Biochemist: The target is a response regulatory domain-containing protein from Donghicola: MRVALIEDDDLHAEVVGRWMARESRVVFKRFHSATEFLDSLTSNDSDLPDVVFVDYHLGESTGAEFVTKIRGMTDARSDIGIVLFSGVDIVEFSEILEGLDVDGFLLKDDLSRERLTMVAGLAVQSSHRRQELSELKGR

The starting nanobody, numbered sequentially along its chain, is: QVQLQESGGGLVQAGGSLRLSCAVSGISVSRAMTYWYRQAPGKQRELVAIIFRNGDTDYADSAKGRFTISRDNTKNTVYLQMDNLKPEDTAVYYCNASRRSSRYWGQGTQVTVSS

Structure prediction before any mutation:
């Protein structure tokens, strides 16, 4: 399973990276910004991740803008699993999540190795199901 | 309004022990992720230990088996128990807390391990 993380906070990224390194069959890569990640997707040599974890607060931009951009793509990149991280509570975040096409959500304050692993797995299943439906509808 | 104050540093001989304390005010340690970092002269700051909101812990390889992070919610304090200290553990030790995408630092406490 290829896991990407978009996170500008090095301390949070280090925690996630350490946990992902413990998981068998996980290939992990951290990106400092949405732009850095998106540039990697336009490289001819880049492999698509199975799931990307994206911080909702990316400095001057938001994870919502990133989700909209990925889902607006016309090829397999639009089907990547997406999990949002947020530091706000679930009540504040419920309005943010309305209308966003994400495969999972995780509160930074409730982070655990088990929750990270479970949400990643569910997001990959959601992405694969979406890809299968796209293939059935047309070519 | 959020303040973190480290204490418990000092001079100790190799093989000795110290317990660092991070007294927190303005937030509850039970609702935050708390970190211990250290920085030796001329070196990059490095992670030592983490305690998560749910009480789970994680350690840098250099600290595993010798250091223990713990939390006392009634005193709103996080501890770093350091055993079998080595000269390479000499550094300024900082606590750091993170909650709701905010991050707070202490002033640091000096630990010096003599051979």
């Amino acid at each position: 399973m290829r896991v990407a993380l978009i996170e500008d906070d090095d301390l949070h990224a280090e925690v996630v990276g350490r946990w992902m390194a413990r998981e068998s069959r996980v290939v992990f890569k951290r990106f400092h910004s949405a732009t850095e990640f998106l540039d990697s997707l336009t490289s001819n040599d880049s492999d698509l991740p199975d799931v990307v974890f994206v911080d909702y607060h990316l400095g001057e931009s938001t994870g919502a803008e990133f989700v909209t951009k990925i889902r607006g793509m016309t090829d397999a990149r639009s089907d990547i699993g997406i999990v949002l991280f947020s530091g706000v509570d679930i009540v504040e975040f419920s309005e943010i999540l309305e209308g966003l096409d994400v495969d999972g959500f995780l509160l930074k304050d409730d982070l655990s190795r088990e929750r990270l692993t479970m949400v990643a797995g569910l997001a990959v299943q959601s992405s694969h199901r979406r890809q299968e439906l796209s293939e059935l509808k047309g070519r | 309004q959020v303040q973190l104050q480290e204490s418990g540093g000092g001079l100790v001989q190799a093989g000795g022990s110290l317990r660092l304390s991070c007294a927190v005010s303005g937030i509850s340690v039970s609702r935050a992720m708390t970190y211990w970092y250290r920085q030796a002269p001329g070196k990059q700051r490095e992670l030592v230990a983490i305690i998560f909101r749910n009480g789970d812990t994680d350690y840098a390889d250099s600290a595993k088996g010798r250091f223990t992070i713990s939390r006392d919610n009634t005193k709103n304090t996080v501890y770093l128990q350091m055993d079998n200290l080595k000269p390479e553990d000499t550094a300024v030790y900082y606590c750091n807390a993170s909650r709701r995408s905010s991050r707070y630092w202490g002033q640091g406490t000096q630990v010096t391990v003599s051979s």

How does it sit on the target?

Structural biologist: It has no reliable predicted placement. Every structure here, and every gain, loss or tie, is a computational estimate rather than a measurement.

Biochemist: Take binder edits Y59F in CDR2 and S101V in CDR3, where neither residue has a known partner. Is that variant stronger or weaker than the start, our baseline?

Structural biologist: Weaker, by prediction. Both edits remove a hydroxyl, but with the pose still uncertain, contacts can't explain the loss.

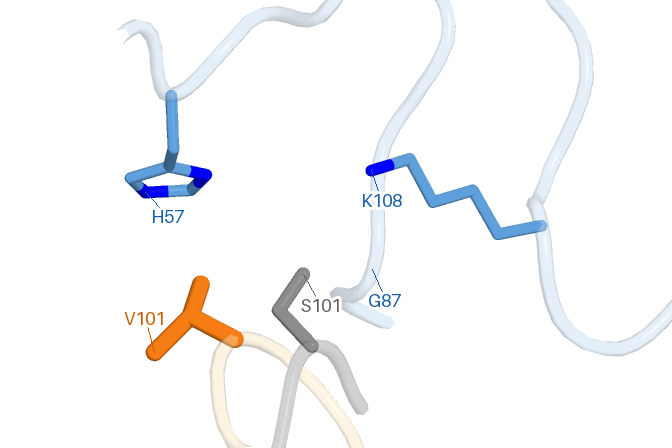
S101V near target H57, G87 and K108, with the old side chain gray, the new one orange and target residues blue. The close-ups each come from a single predicted structure, whose polar contacts are dashed; the description keeps to bonds found in a majority of the models.

Biochemist: What would F52V in CDR2 and R99T in CDR3 do to engagement? Their contacts are also unknown.

Structural biologist: Probably nothing. Both side chains shrink, the placement stays unresolved, and we keep the baseline.

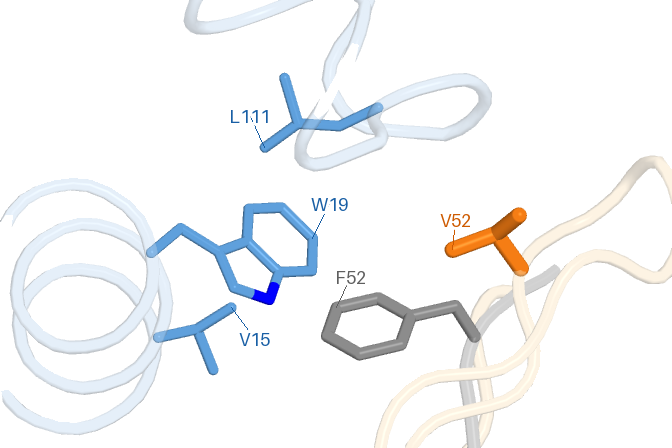
F52V near target V15, W19 and L111.

Biochemist: Does R103H, at another CDR3 residue without an established partner, undermine the baseline?

Structural biologist: No, it improves the predicted binding and becomes the baseline. A credible pose appears, with H103 hydrogen-bonding to target D9 and resting against D9 and L11. A compact polar ring may suit this meeting of acidic and greasy surface.

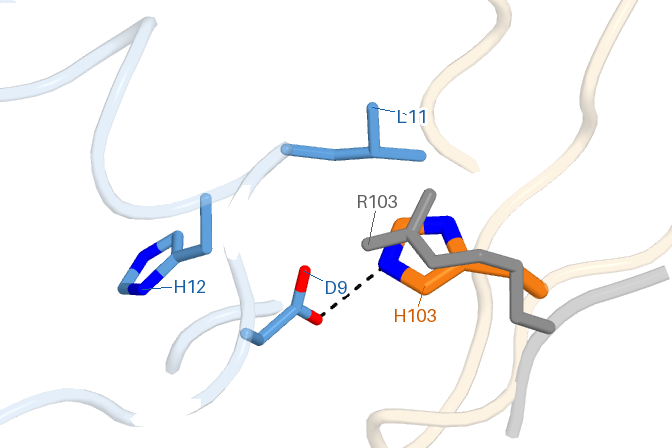
R103H near target D9, L11 and H12.

Biochemist: In that pose, binder Y35 in CDR1 rests on target V15, and I50 in CDR2 grazes it. Is Y35K with I50A stronger or weaker?

Structural biologist: Predicted to be far weaker, and the pose dissolves. Adding charge and removing bulk beside a valine could spoil a hydrophobic patch, though either edit might be responsible.

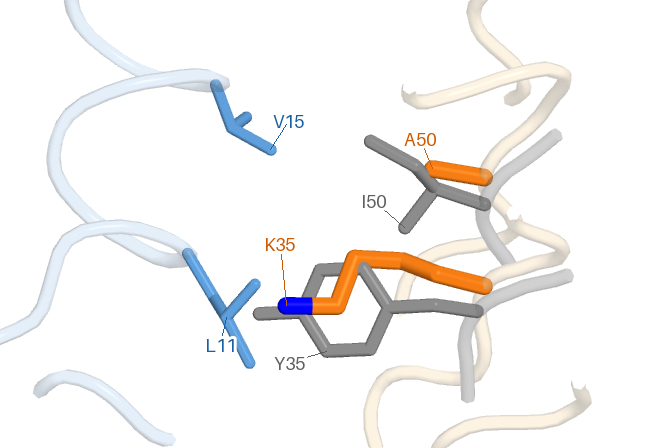
Y35K and I50A near target L11 and V15.

Biochemist: In CDR2, D58 forms salt bridges with target R18 and R22 and a hydrogen bond with W19, while Y59's backbone bonds to R18. What follows from D58S with Y59W?

Structural biologist: Probably much weaker engagement, with no dependable pose. Serine can't balance two arginines, a plausible cause, but the bulkier tryptophan may contribute.

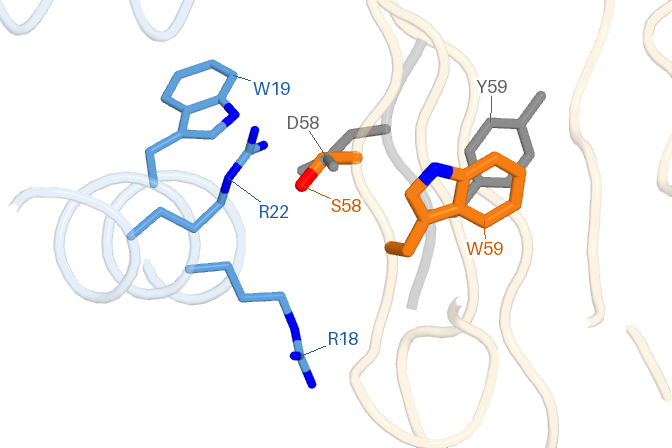
D58S and Y59W near target R18, W19 and R22.

Biochemist: M33 in CDR1 only brushes target K108 and L111. Does M33I undermine anything?

Structural biologist: No, it keeps pace in the predictions. Isoleucine brushes the same residues, so shape seems unimportant at such loose contact. We keep methionine.

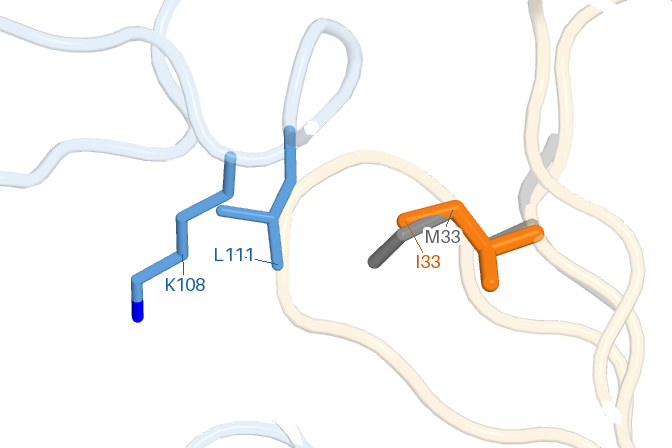
M33I near target K108 and L111.

Biochemist: Binder T57 has no lasting contact, and S101 hydrogen-bonds to target K108. Is T57I with S101D stronger or weaker?

Structural biologist: Stronger in the model, and both edits enter the baseline. D101 forms a salt bridge with K108 and a hydrogen bond with target H57, despite approaching the acidic D55. I57 still has no consistent partner, so the charge pair is the likelier explanation, though it isn't isolated.

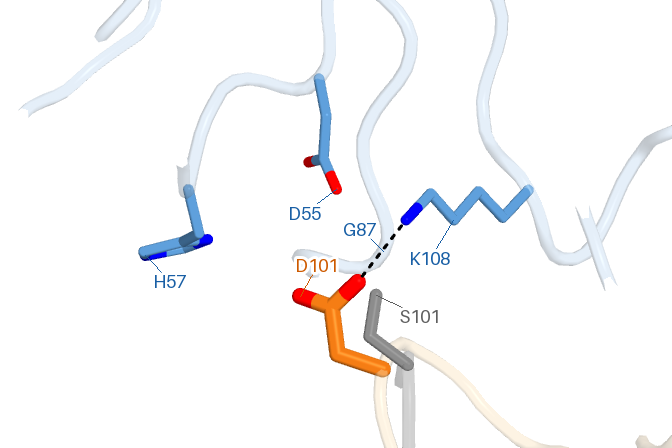
S101D near target D55, H57, G87 and K108.

Biochemist: D56 in CDR2 just reaches target S112. What do you expect from D56E?

Structural biologist: Probably no change in engagement. The longer acid skims target W19, S112 and R113, apparently without gripping any, and the baseline stands.

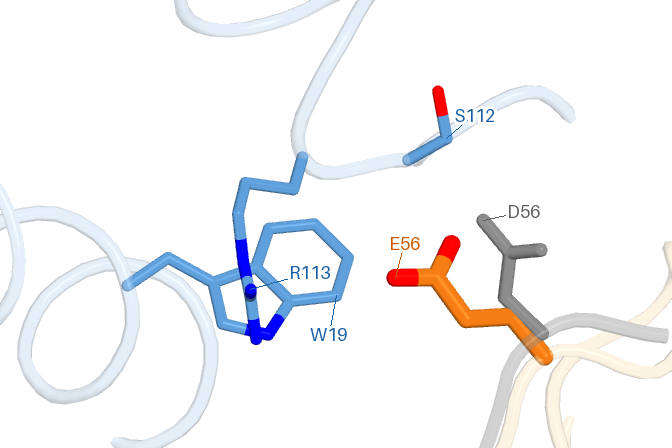
D56E near target W19, S112 and R113.

Biochemist: Binder Y35 now lies against target L11 and V15, while H103 bonds to D9 and leans on D9 and L11. Does Y35M with H103L undermine that?

Structural biologist: Yes, severely, the predictions say. M35 only grazes V15, and L103 keeps the packing but can't hydrogen-bond to D9. Either loss could matter, and new contacts from binder M33, R99 and D101 don't compensate.

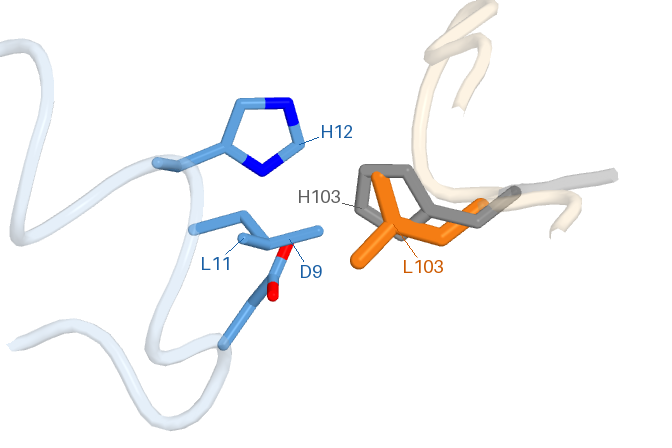
H103L near target D9, L11 and H12.

Biochemist: And Y35L alone, replacing that same ring against L11 and V15: stronger or weaker?

Structural biologist: Predicted stronger, so it joins the baseline. L35 packs against target L11, and binder M33 settles onto V15. Three polar links disappear: binder S98 to target H12, R100 to D89, and D101 to H57. Perhaps a snugger hydrophobic fit outweighs them.

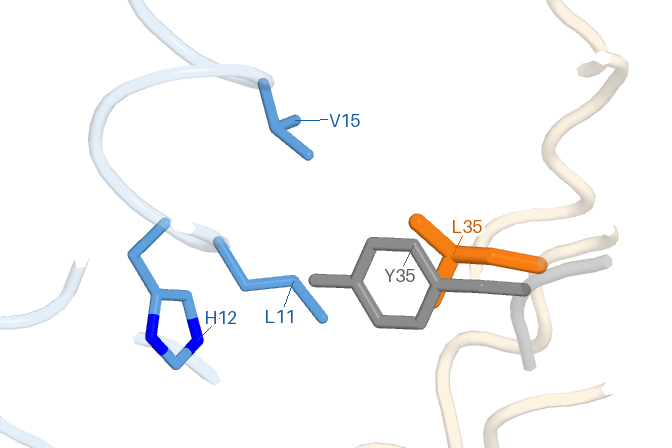
Y35L near target L11, H12 and V15.

Biochemist: With M33 now resting on target V15, what would M33I do?

Structural biologist: Probably weaken engagement sharply. I33 sits against target L111 instead, and gains by binder S98, H103 and W105 don't rescue it. The previously harmless edit seems costly once methionine's flexible reach is needed to cover V15.

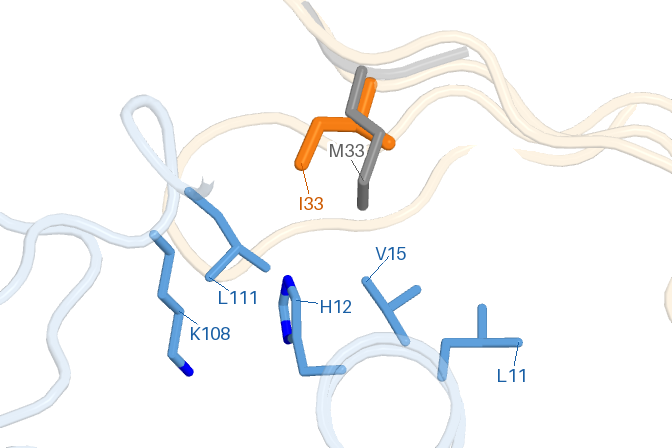
M33I near target L11, H12, V15, K108 and L111.

Biochemist: Binder F52 lies on target V15 and W19, and D56 still just reaches S112. Does F52A with D56E undermine the baseline?

Structural biologist: No, the model has it building on the baseline, and both edits stay. A52 merely skims target L111 and S112. E56 packs against S112 and R113 and hydrogen-bonds to S112 and the backbone of R113 and E114, despite E114's like charge. Binder I50 and D58 gain contacts with W19, and H103 with H12. D56E alone was neutral on an earlier baseline, so removing the ring may let the loop settle closer, but neither edit can take sole credit.

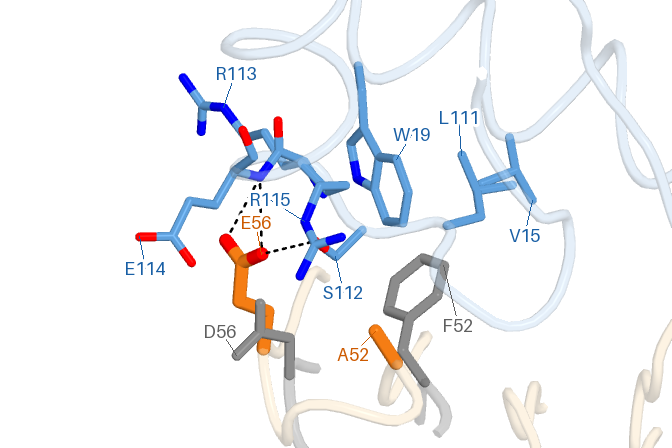
D56E and F52A near target V15, W19, L111, S112, R113, E114 and R115.

Biochemist: R100 in CDR3 rests on target G87 and D89, and its backbone bonds to D109. Is R100Q stronger or weaker?

Structural biologist: Neither, it's predicted to be about on par. Glutamine loses D89 but keeps G87 and the backbone bond, suggesting the charge is dispensable. We retain arginine.

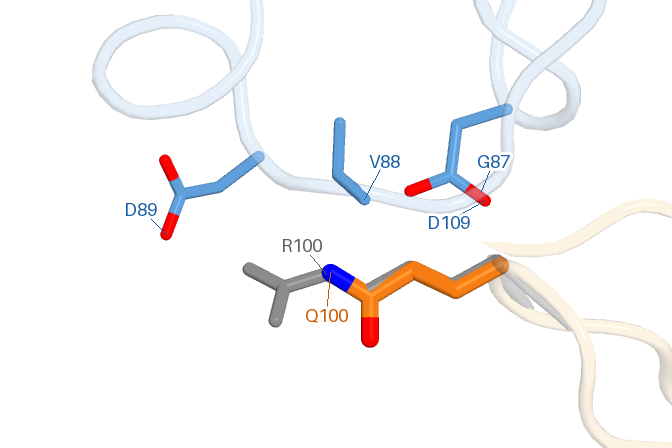
R100Q near target G87, V88, D89 and D109.

Biochemist: Binder H103 bonds to target D9 and now packs against D9, L11 and H12. What's the consequence of H103D?

Structural biologist: Probably weaker engagement. Of those contacts, aspartate keeps only L11, and it likely repels D9. Binder Y37 also slips off L11, while M33, N96 and S98 gain contacts that don't make up the difference.

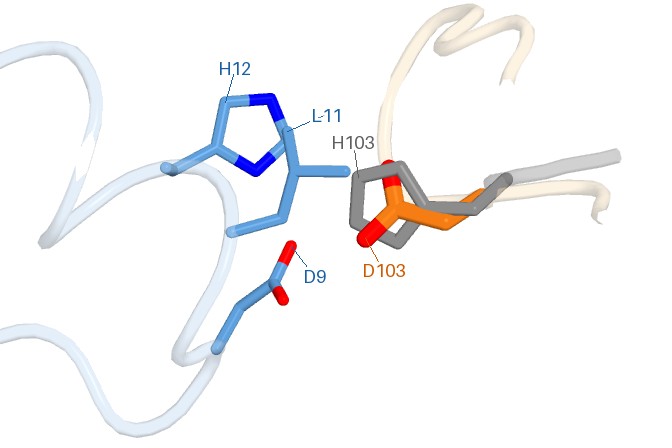
H103D near target D9, L11 and H12.

Biochemist: Does H103R, restoring the original residue at that same spot, undermine the baseline?

Structural biologist: Yes, predicted binding falls. Arginine forms a salt bridge with target D9 and packs against D9 and L11, while binder M33 gains W19 and L111. But the H12 contact goes, so histidine's shape and hydrogen bond seem worth more than an opposite charge.

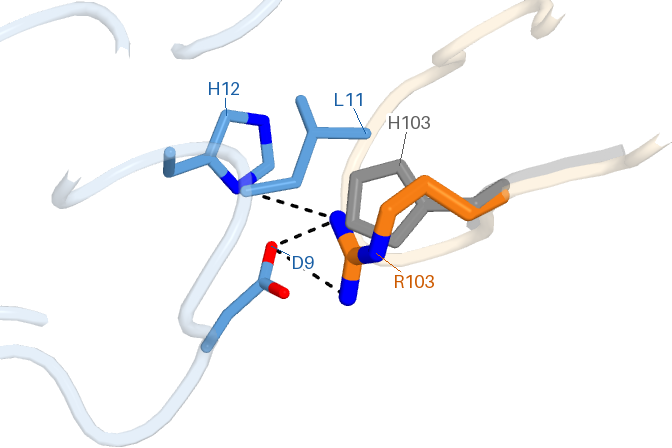
H103R near target D9, L11 and H12.

Biochemist: Binder L35 sits against target L11. Is L35I stronger or weaker?

Structural biologist: About level, by prediction, so leucine stays. Isoleucine leaves L11 and only brushes V15. The contacts don't explain the tie, though similar size and greasiness may be enough.

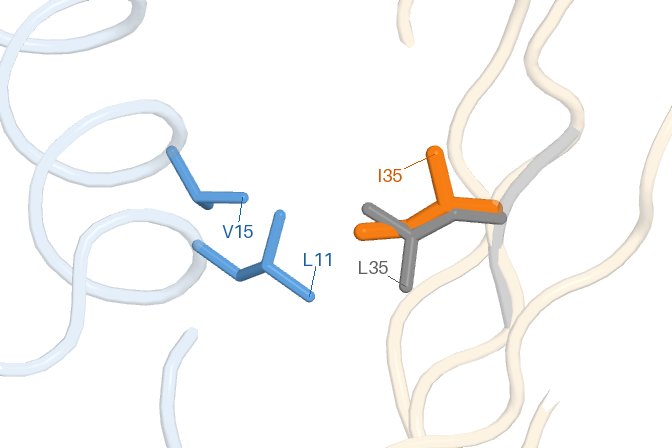
L35I near target L11 and V15.

Biochemist: In CDR2, R53 leans on target D109 and forms a salt bridge with D110, while E56 has its hydrogen bonds along S112 to E114. What would R53Y with E56I do?

Structural biologist: Probably weaken engagement greatly. Y53 packs against D109, D110 and L111, and I56 against E114, but the salt bridge and hydrogen bonds vanish. A new bridge from binder R100 to D109 isn't enough. This stretch seems to need polar partners, though the two edits can't be separated.

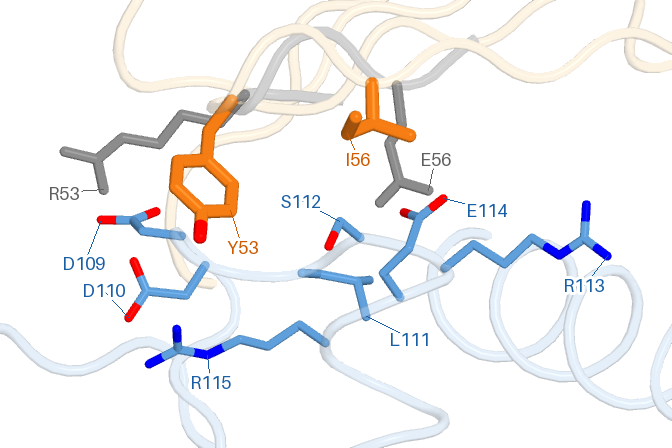
E56I and R53Y near target D109, D110, L111, S112, R113, E114 and R115.

Biochemist: Binder I50 rests on target V15 and W19. Does I50K undermine that?

Structural biologist: Yes, heavily in the model, and no trustworthy pose remains. Lysine probably puts a charge where it would be buried against hydrophobic side chains, with target R18 nearby.

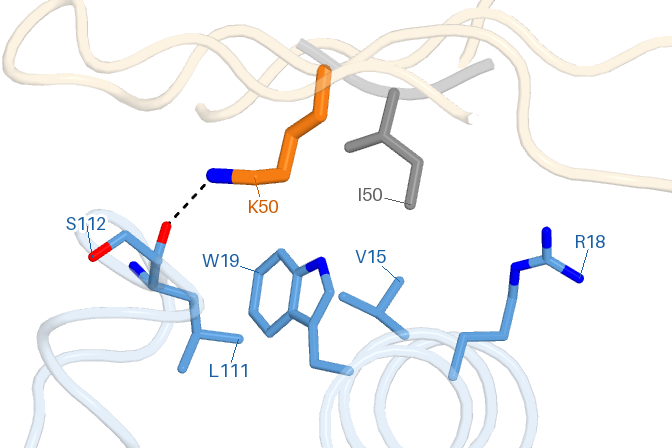
I50K near target V15, R18, W19, L111 and S112.

Biochemist: Which design is best overall?

Structural biologist: The one carrying Y35L, F52A, D56E, T57I, S101D and R103H. It is predicted to bind far better than the start, with a confidently modelled interface: QVQLQESGGGLVQAGGSLRLSCAVSGISVSRAMTLWYRQAPGKQRELVAIIARNGEIDYADSAKGRFTISRDNTKNTVYLQMDNLKPEDTAVYYCNASRRDSHYWGQGTQVTVSS

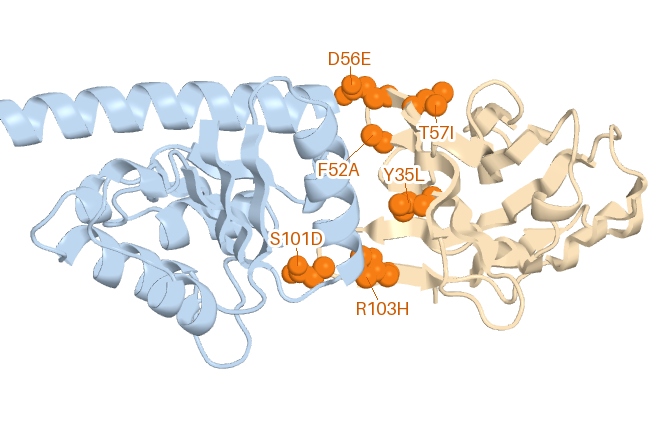
The whole final complex, with the target pale blue, the binder pale orange and side chains that differ from the start as orange spheres.

Biochemist: So what does this target want from a binder?

Structural biologist: The predictions favor hydrophobic cover for the helical face bearing target L11, V15 and W19. On the binder, that means methionine at 33, leucine or isoleucine at 35 and isoleucine at 50, supported by framework Y37 and W105 against L11. Histidine suits 103, where it meets target D9, L11 and H12.

Around that patch they favor matched polar groups: binder D58 facing target R18 and R22, D101 facing K108, and R53 and R99 facing D110 and D109. Glutamate at 56, together with alanine at 52, reaches the stretch from target S112 to E114. Several of these preferences rest on paired edits, so they are less certain. Binder position 100 tolerates glutamine.

The predictions argue against lysine in the hydrophobic patch, isoleucine at 33 once methionine covers V15, replacing H103 with aspartate or arginine, and trading the CDR2 salt bridges and hydrogen bonds for packing alone.